The target was a DUF3892 domain-containing protein from the unclassified Parcubacteria group, possibly a single domain of it.

Target sequence: MAVRITEIAPKITPRPENVVVAHSSIQNFKWVNEQTLQTGVSSLPVMFDWIVNKKGQAFVKIGNNLPVPVFGTVAPTGQQYLRCLRNSSWSDELLELPLIIS

Starting nanobody, numbered sequentially along the chain: QVQLVESGGGLVQAGGSLRLSCAASGIISRILVMGWYRQAPGKERELVAGIFLKFPMTYYADSVKGRFTISRDNAKNTVYLQMNSLKPEDTAVYYCAADLLRSTGGLYWGQGTQVTVSS

Predicted structure:
Amino acid sequence: MAVRITEIAPKITPRPENVVVAHSSIQNFKWVNEQTLQTGVSSLPVMFDWIVNKKGQAFVKIGNNLPVPVFGTVAPTGQQYLRCLRNSSWSDELLELPLIIS
Amino acid sequence: QVQLVESGGGLVQAGGSLRLSCAASGIISRILVMGWYRQAPGKERELVAGIFLKFPMTYYADSVKGRFTISRDNAKNTVYLQMNSLKPEDTAVYYCAADLLRSTGGLYWGQGTQVTVSS
Repeated sequence: MAVRITEIAPKITPRPENVVVAHSSIQNFKWVNEQTLQTGVSSLPVMFDWIVNKKGQAFVKIGNNLPVPVFGTVAPTGQQYLRCLRNSSWSDELLELPLIIS
Repeated sequence: QVQLVESGGGLVQAGGSLRLSCAASGIISRILVMGWYRQAPGKERELVAGIFLKFPMTYYADSVKGRFTISRDNAKNTVYLQMNSLKPEDTAVYYCAADLLRSTGGLYWGQGTQVTVSS
């Protein structure tokens, strides 16, 4: 099963965002199952576990570009987050996604 | 370097089918993702479908979902686009494209193959 991540959100709860790295501020992901067209919203811990431990397949597609795969990574602080990997380097396509509006 | 060679284009009646092929050669172990773009006269080139070579993931533009299928044959280093239920609006030059690991340049492109769908 593969999902395309289509939208992101920082914290859904109403409080100030104090973020250090833009990727680490993403707390929720809206996705579409590419086979069934079913959609959902999943939290960062759920998505990280699914991609890293359950070998879930995720990618993004920005504009007219070829798709880019999404992986889990861990900051030096131990914080888990998701990021795209392109050309053997982490890349920022997740930050280009629109915010979840509902 | 990578070279991409498309084939399989042609003239077909609406409702018909064509299968495009894109054979890759060169440093193919570095290919991350391949895809098909199309460009109709007077329009921008648009991504139609994409396939990762190392992950079981595919992408389709909304306009072709359910009608087109992208696939790969690893033994032949070839990616296919099966186009069914063709419509006149699918008429375009179809280009194969590849994005490589460790490349900072743009995409690699084939020469293109013409697909013409008559009503």

All structures and binding effects here were computed, and only experiments could confirm them.

The first mutant combined F55L in CDR2 with R102S in CDR3, and the modelled interface improved. Binder F55 had rested against target P69 and F71, and leucine kept both contacts, so this hydrophobic patch did not appear to need an aromatic partner. Binder R102 had only grazed target N87 and S88, while the serine lightly touched target R86 instead. Removing a long, positively charged side chain from the neighbourhood of that arginine may have helped, but the gain could not be assigned to either edit alone. Both were carried into the running best.

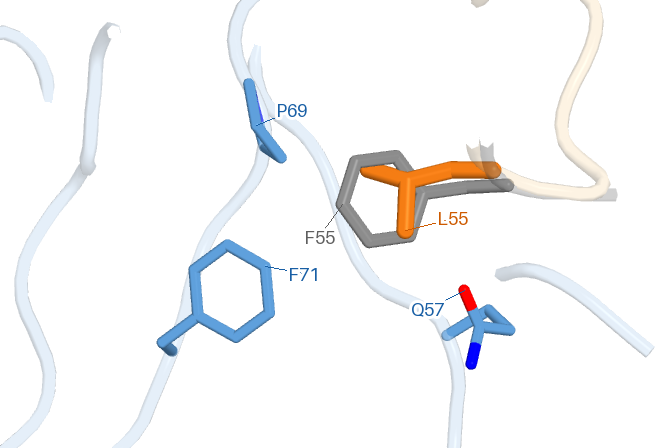
F55L beside target Q57, P69 and F71, with the old side chain in gray, the new one in orange and the target's residues in blue. The close-ups each come from a single predicted structure, whose polar contacts are dashed; only those that persist from model to model count as bonds in the text.

With Y59Q in CDR2 and S103W in CDR3, the next mutant scored far below the running best. Binder Y59 had lain against target R4, F59 and K61, where an aromatic ring can meet both a phenyl group and the long stems of basic side chains. Binder S103 had made only glancing contact with target R86. The mutant could not be placed reliably on the target, so its new contacts were unknown. Glutamine may have given up too much flat surface, or tryptophan may have crowded the loop.

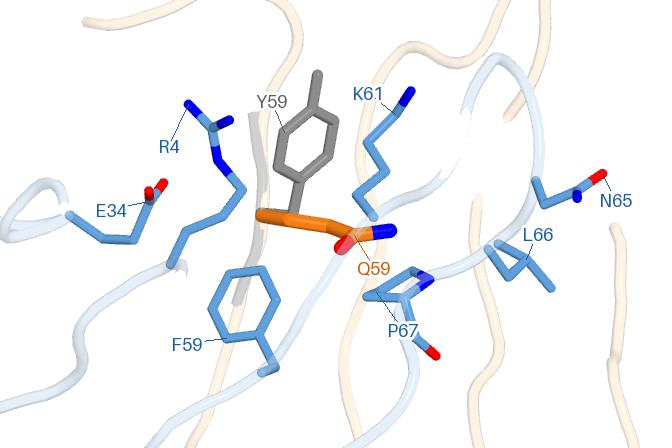
Y59Q, laid onto the earlier design's pose, with target residues including R4, F59 and K61.

M57Y in CDR2, paired with L101N in CDR3, was predicted to be strongly deleterious. Binder M57 had nestled among target A2, Q57, A58, F59 and P69, and binder L101 had leaned on target N87. No trustworthy complex emerged after the edits. Methionine can bend to follow an uneven surface, which a rigid tyrosine ring might have been unable to do here, although the polar replacement at binder position 101 could also have contributed.

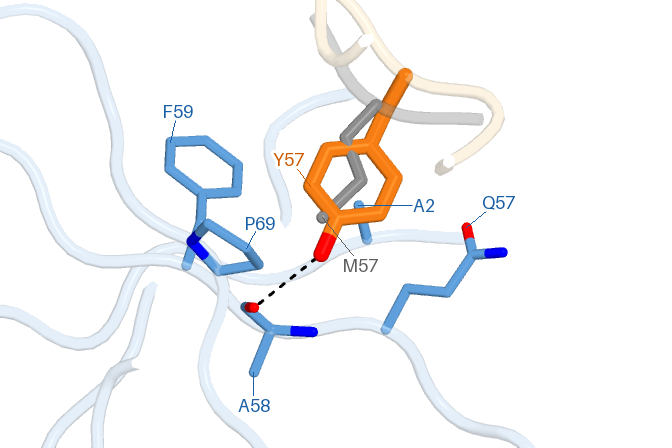
M57Y with target A2, Q57, A58, F59 and P69.

A mutant carrying F52L in CDR2 and L101G in CDR3 underperformed badly in silico. The ring of binder F52 had covered target F59, P67, V68 and P69, a hydrophobic surface at the heart of the site. Leucine offered a smaller face, while glycine removed the side chain that had met target N87 and probably loosened CDR3. The binding arrangement became uncertain, and this mutant alone could not show which loss mattered more.

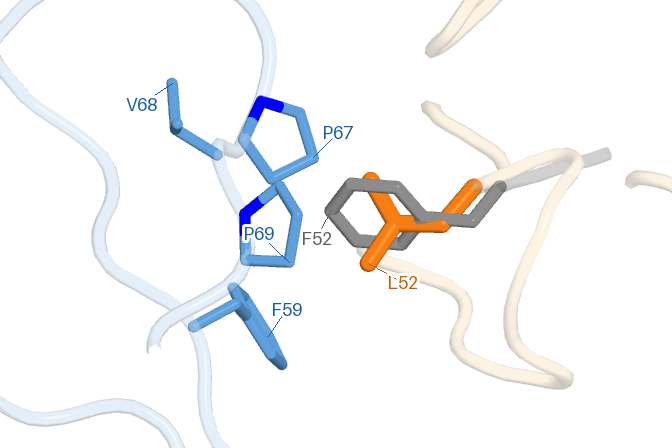
F52L with target F59, P67, V68 and P69.

The modelled interface deteriorated sharply when V33L in CDR1 was combined with L55I in CDR2. Binder V33 had sat against target L66 and P67, and binder L55 against target P69 and F71. Both edits preserved hydrophobic character, yet no dependable pose was found. Shape was therefore a plausible cause: leucine reaches further than valine, and isoleucine branches closer to the backbone than leucine. Either change might have upset a close fit.

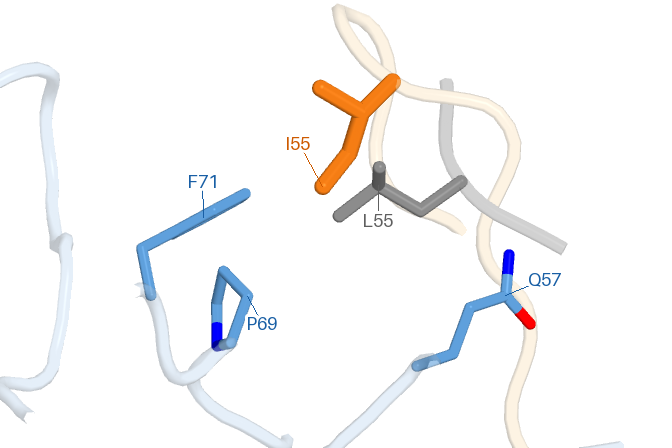
L55I with target Q57, P69 and F71.

The single edit P56Q in CDR2 was inferior to the running best by the score. Binder P56 had pressed against target Q57, and the glutamine replaced that packing with a backbone hydrogen bond to the same residue. Elsewhere, binder framework residue K65 lost its contact with target L37. The new bond evidently did not make up for what was lost. Proline restricts the backbone, and it may have helped to position its neighbours, binder L55 and M57, on the target.

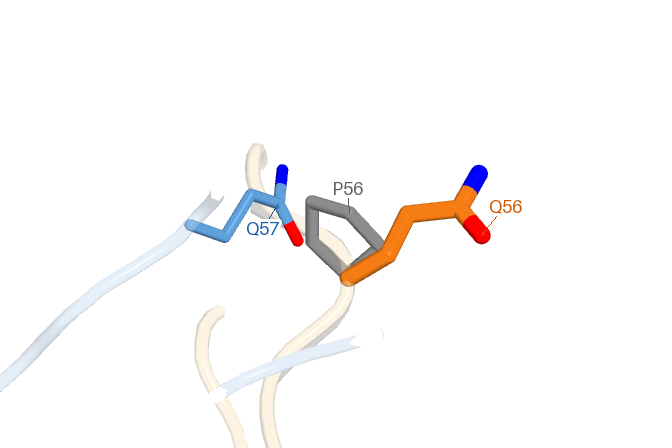
P56Q next to target Q57.

P56V together with A97N, at the base of CDR3, scored far below the running best. The edits removed the binder proline that had met target Q57 and the alanine that had just brushed target L66, and the resulting complex was too uncertain to yield contacts. Valine, like glutamine, lacks the ring that constrains the backbone, so the result was consistent with a structural role for proline. A larger, polar asparagine near the target's leucine was another possible cause.

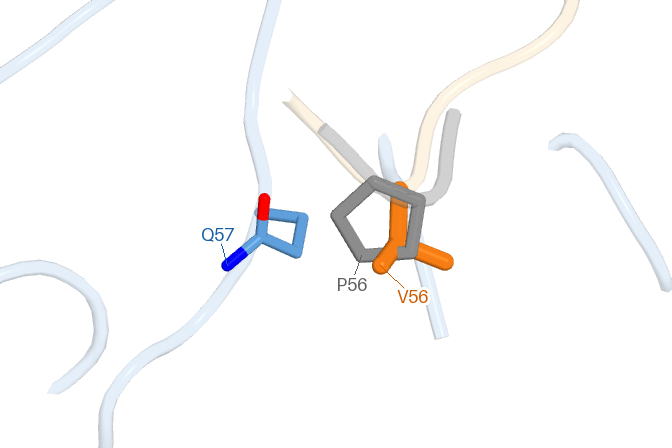
P56V, laid onto the earlier design's pose, next to target Q57.

Combining V33I in CDR1 with S102W in CDR3 was predicted to be deleterious. Isoleucine kept the contacts that binder V33 had made with target L66 and P67, and binder Y59 gained one with target P67. Tryptophan found no consistent partner, whereas binder S102 had at least skimmed target R86. The contacts did not clearly explain the decline. A large hydrophobic ring left without a partner may have been a liability, or the extra bulk at binder position 33 may have fitted less comfortably.

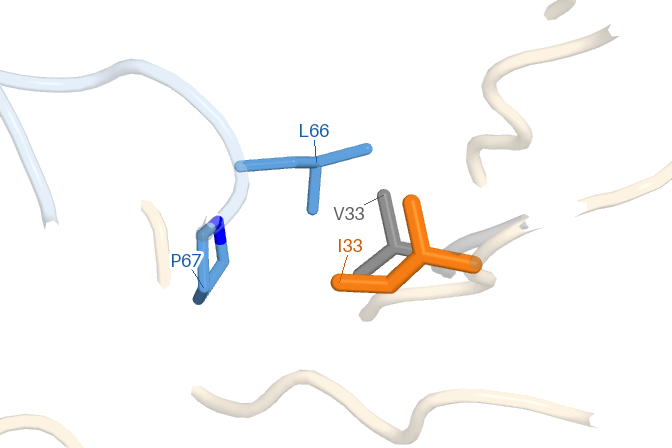
V33I with target L66 and P67.

F52L was then tested alone, and the mutant was far inferior by the score. Once the phenylalanine that spanned target F59, P67, V68 and P69 was gone, the nanobody had no reliable placement. This edit was thus sufficient for a large predicted loss, without the L101G that had accompanied it earlier. Hydrophobicity alone seemed inadequate at binder position 52, probably because a broad, flat ring was needed to bridge the target's phenylalanine and prolines.

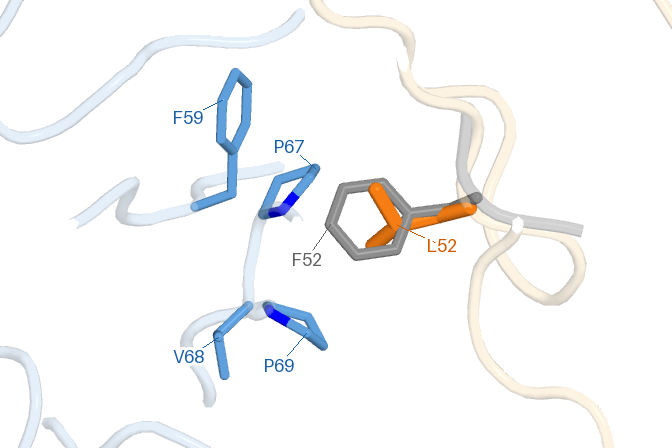
F52L with target F59, P67, V68 and P69.

The CDR3 edit A98V was predicted to be roughly neutral. Valine, like the alanine before it, made only marginal contact with target L66. Binder D99 gained a backbone hydrogen bond to target N87, while binder M57 lost its contact with target P69. These shifts may have offset each other, and the position seemed able to accept a little more bulk without profiting from it. The running best kept its alanine.

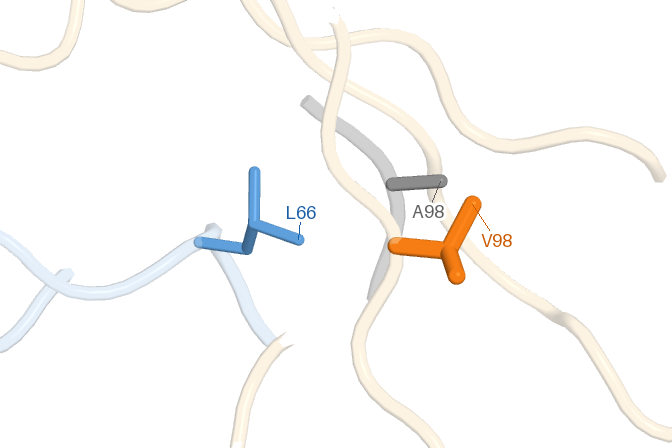
A98V near target L66.

A mutant with K54D in CDR2 and L101P in CDR3 outperformed the running best in silico. Neither lysine nor aspartate at binder position 54 had a persistent contact with the target. Proline maintained the contact that binder L101 had made with target N87, and nearby binder D99 gained a hydrogen bond to that asparagine. Proline may have steadied CDR3 in a shape that favoured this bond. The charge reversal might also have suited a site containing target R4, K61 and R86, though the two effects were not separated. Both edits joined the running best.

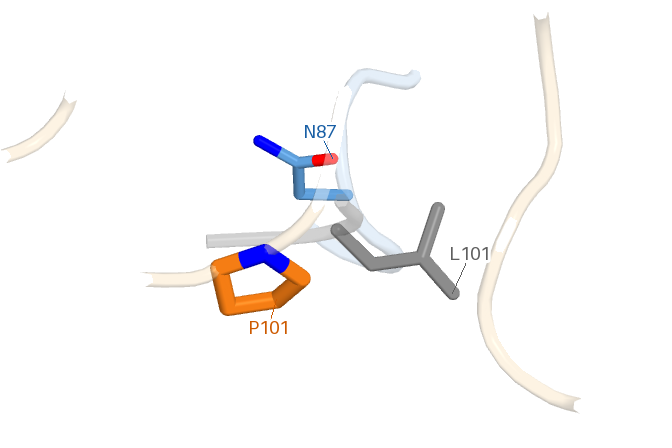
L101P next to target N87, with the old binder laid onto the new pose.

L55F, restoring the original CDR2 residue, was paired with P101R in CDR3, and the modelled interface deteriorated greatly. Phenylalanine touched target P69 but missed target F71, which leucine had reached. Arginine exchanged the proline's packing against target N87 for backbone hydrogen bonds with target N87 and S88. Meanwhile, binder D99 lost its hydrogen bond to target N87, and binder M57 lost contact with target P69. The added backbone bonds apparently could not compensate for these losses. Positive charge near target R86 may also have been unfavourable, but neither edit could be blamed individually.

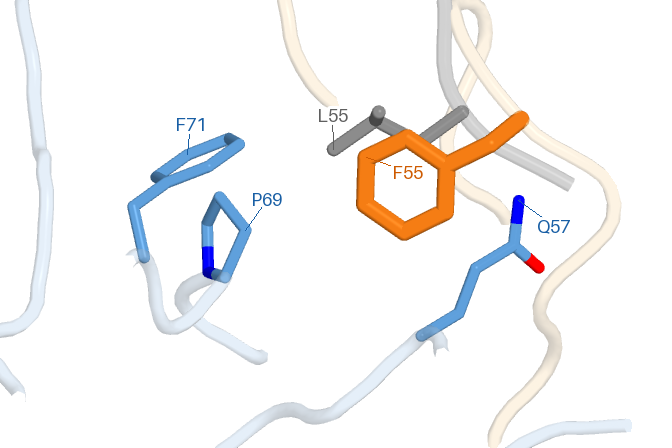
L55F with target Q57, P69 and F71.

L32H in CDR1 scored above the running best. Binder L32, which had contacted target P69 in the starting design, by this stage lay against target N87. Histidine instead formed a hydrogen bond with target S88. Its ring can donate or accept such a bond, which probably suited this polar target loop better than a purely hydrophobic side chain did. As the only edit in the mutant, L32H accounted for the predicted gain and was carried forward.

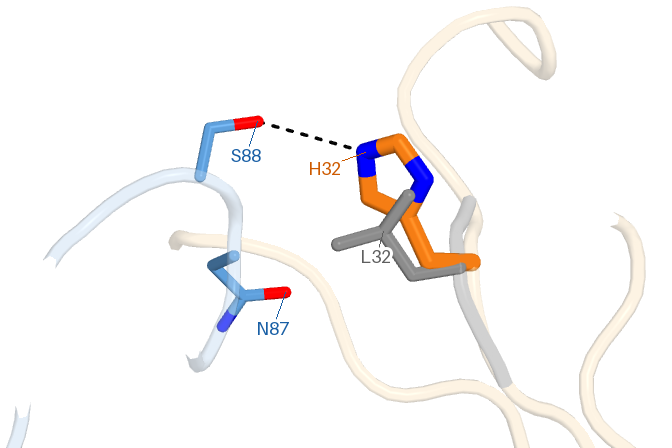
L32H with target N87 and S88.

The pairing of V33A in CDR1 and G50D in CDR2 was predicted to be highly deleterious. Binder V33 had packed against target L66 and P67, with binder G50 at the fringe of target P67, and the mutant gave no credible pose. Alanine may have left a gap, while aspartate would have brought bulk and charge beside a nonpolar surface. Smaller and larger replacements for binder V33 had now all appeared in poorer mutants, suggesting a narrow size preference, although each came with a second edit.

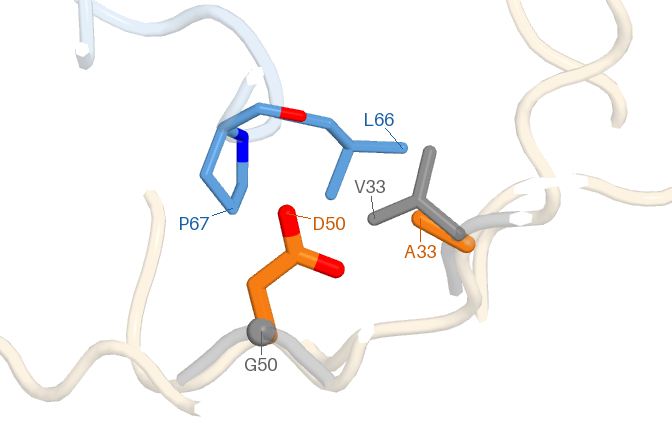
V33A and G50D, laid onto the earlier design's pose, with target L66 and P67.

D99Y in CDR3 underperformed by a wide margin in silico. Binder D99 had formed a salt bridge with target R86 and a hydrogen bond with target N87, whereas tyrosine held no lasting contact with the target. Its hydroxyl could in principle form hydrogen bonds, but it offered neither the negative charge nor the short reach of aspartate. This single edit pointed to the acidic side chain as an important anchor for CDR3.

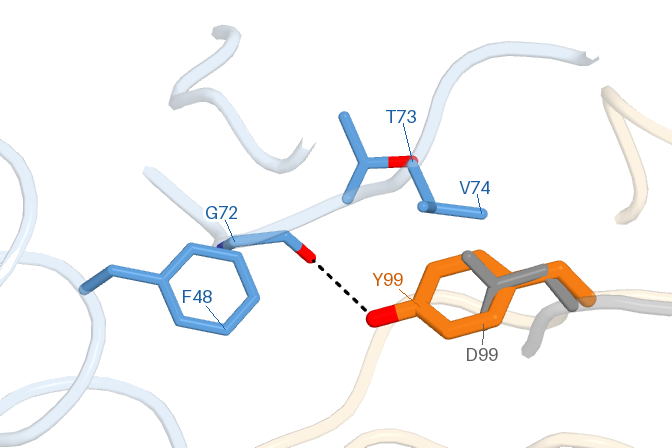
D99Y, with the old binder laid onto the new pose, and target F48, G72, T73 and V74.

A mutant bearing G50Y and Y59W, both in CDR2, scored far below the running best. Binder G50 had lain just within reach of target P67, and binder Y59 had covered target R4, F59 and K61. With both enlarged, no convincing complex was obtained. As with aspartate earlier, there may have been too little room for a side chain at binder position 50. Tryptophan kept position 59 aromatic but might have been too wide, and the two edits were not tested apart.

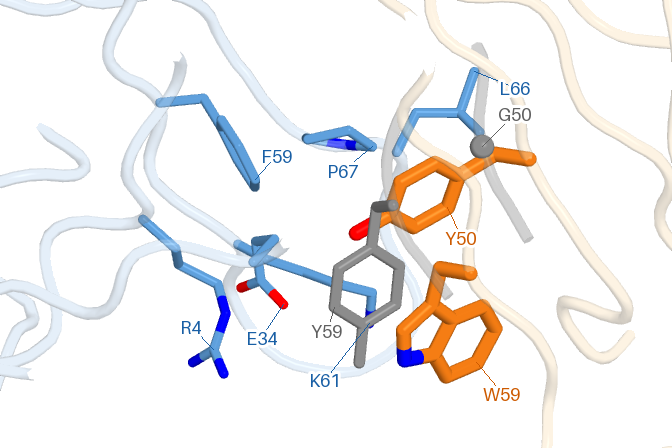
Y59W and G50Y with target residues including R4, F59, K61, L66 and P67.

The overall best was the mutant that introduced L32H, which also carried K54D, F55L, L101P and R102S. It was far superior to the starting design by the score, and its interface was predicted with confidence.

Final sequence: QVQLVESGGGLVQAGGSLRLSCAASGIISRIHVMGWYRQAPGKERELVAGIFLDLPMTYYADSVKGRFTISRDNAKNTVYLQMNSLKPEDTAVYYCAADLPSSTGGLYWGQGTQVTVSS

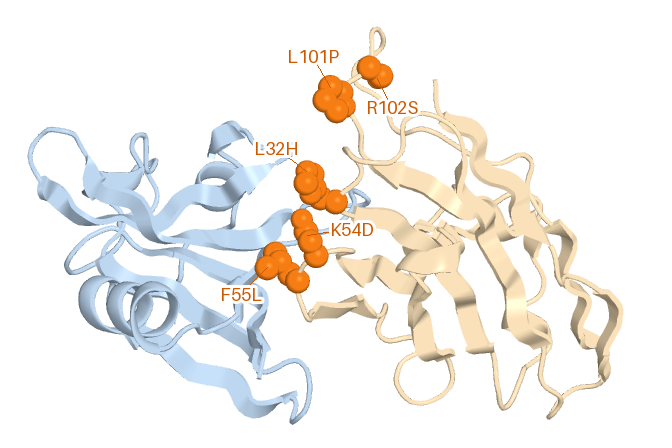
The whole final complex, with the target in pale blue, the binder in pale orange and the side chains that differ from the start as orange spheres.

Against this target, the predictions favoured close hydrophobic packing around target F59 and the stretch from L66 to F71. The clearest requirement was a broad aromatic ring at binder position 52. Around it, the best design used a compact V33 against target L66 and P67, L55 against target P69 and F71, a rigid P56 against target Q57, a flexible M57 beside target A2 and Q57 to F59, and Y59 across target R4, F59 and K61. Binder Y37, R45, L47 and L107, which were never varied, engaged the target loop around N64 and L66.

At the polar target loop from R86 to S88, the predictions favoured an acidic side chain at binder position 99 and a hydrogen-bonding histidine at 32, accompanied by proline at 101 and a small serine at 102. They argued most directly against shrinking binder F52, giving up the D99 salt bridge or replacing P56. With less certainty, because the edits came in pairs, they also disfavoured resizing binder V33, adding a side chain at 50, replacing M57 or Y59, and placing bulky or positively charged residues at binder positions 101 to 103.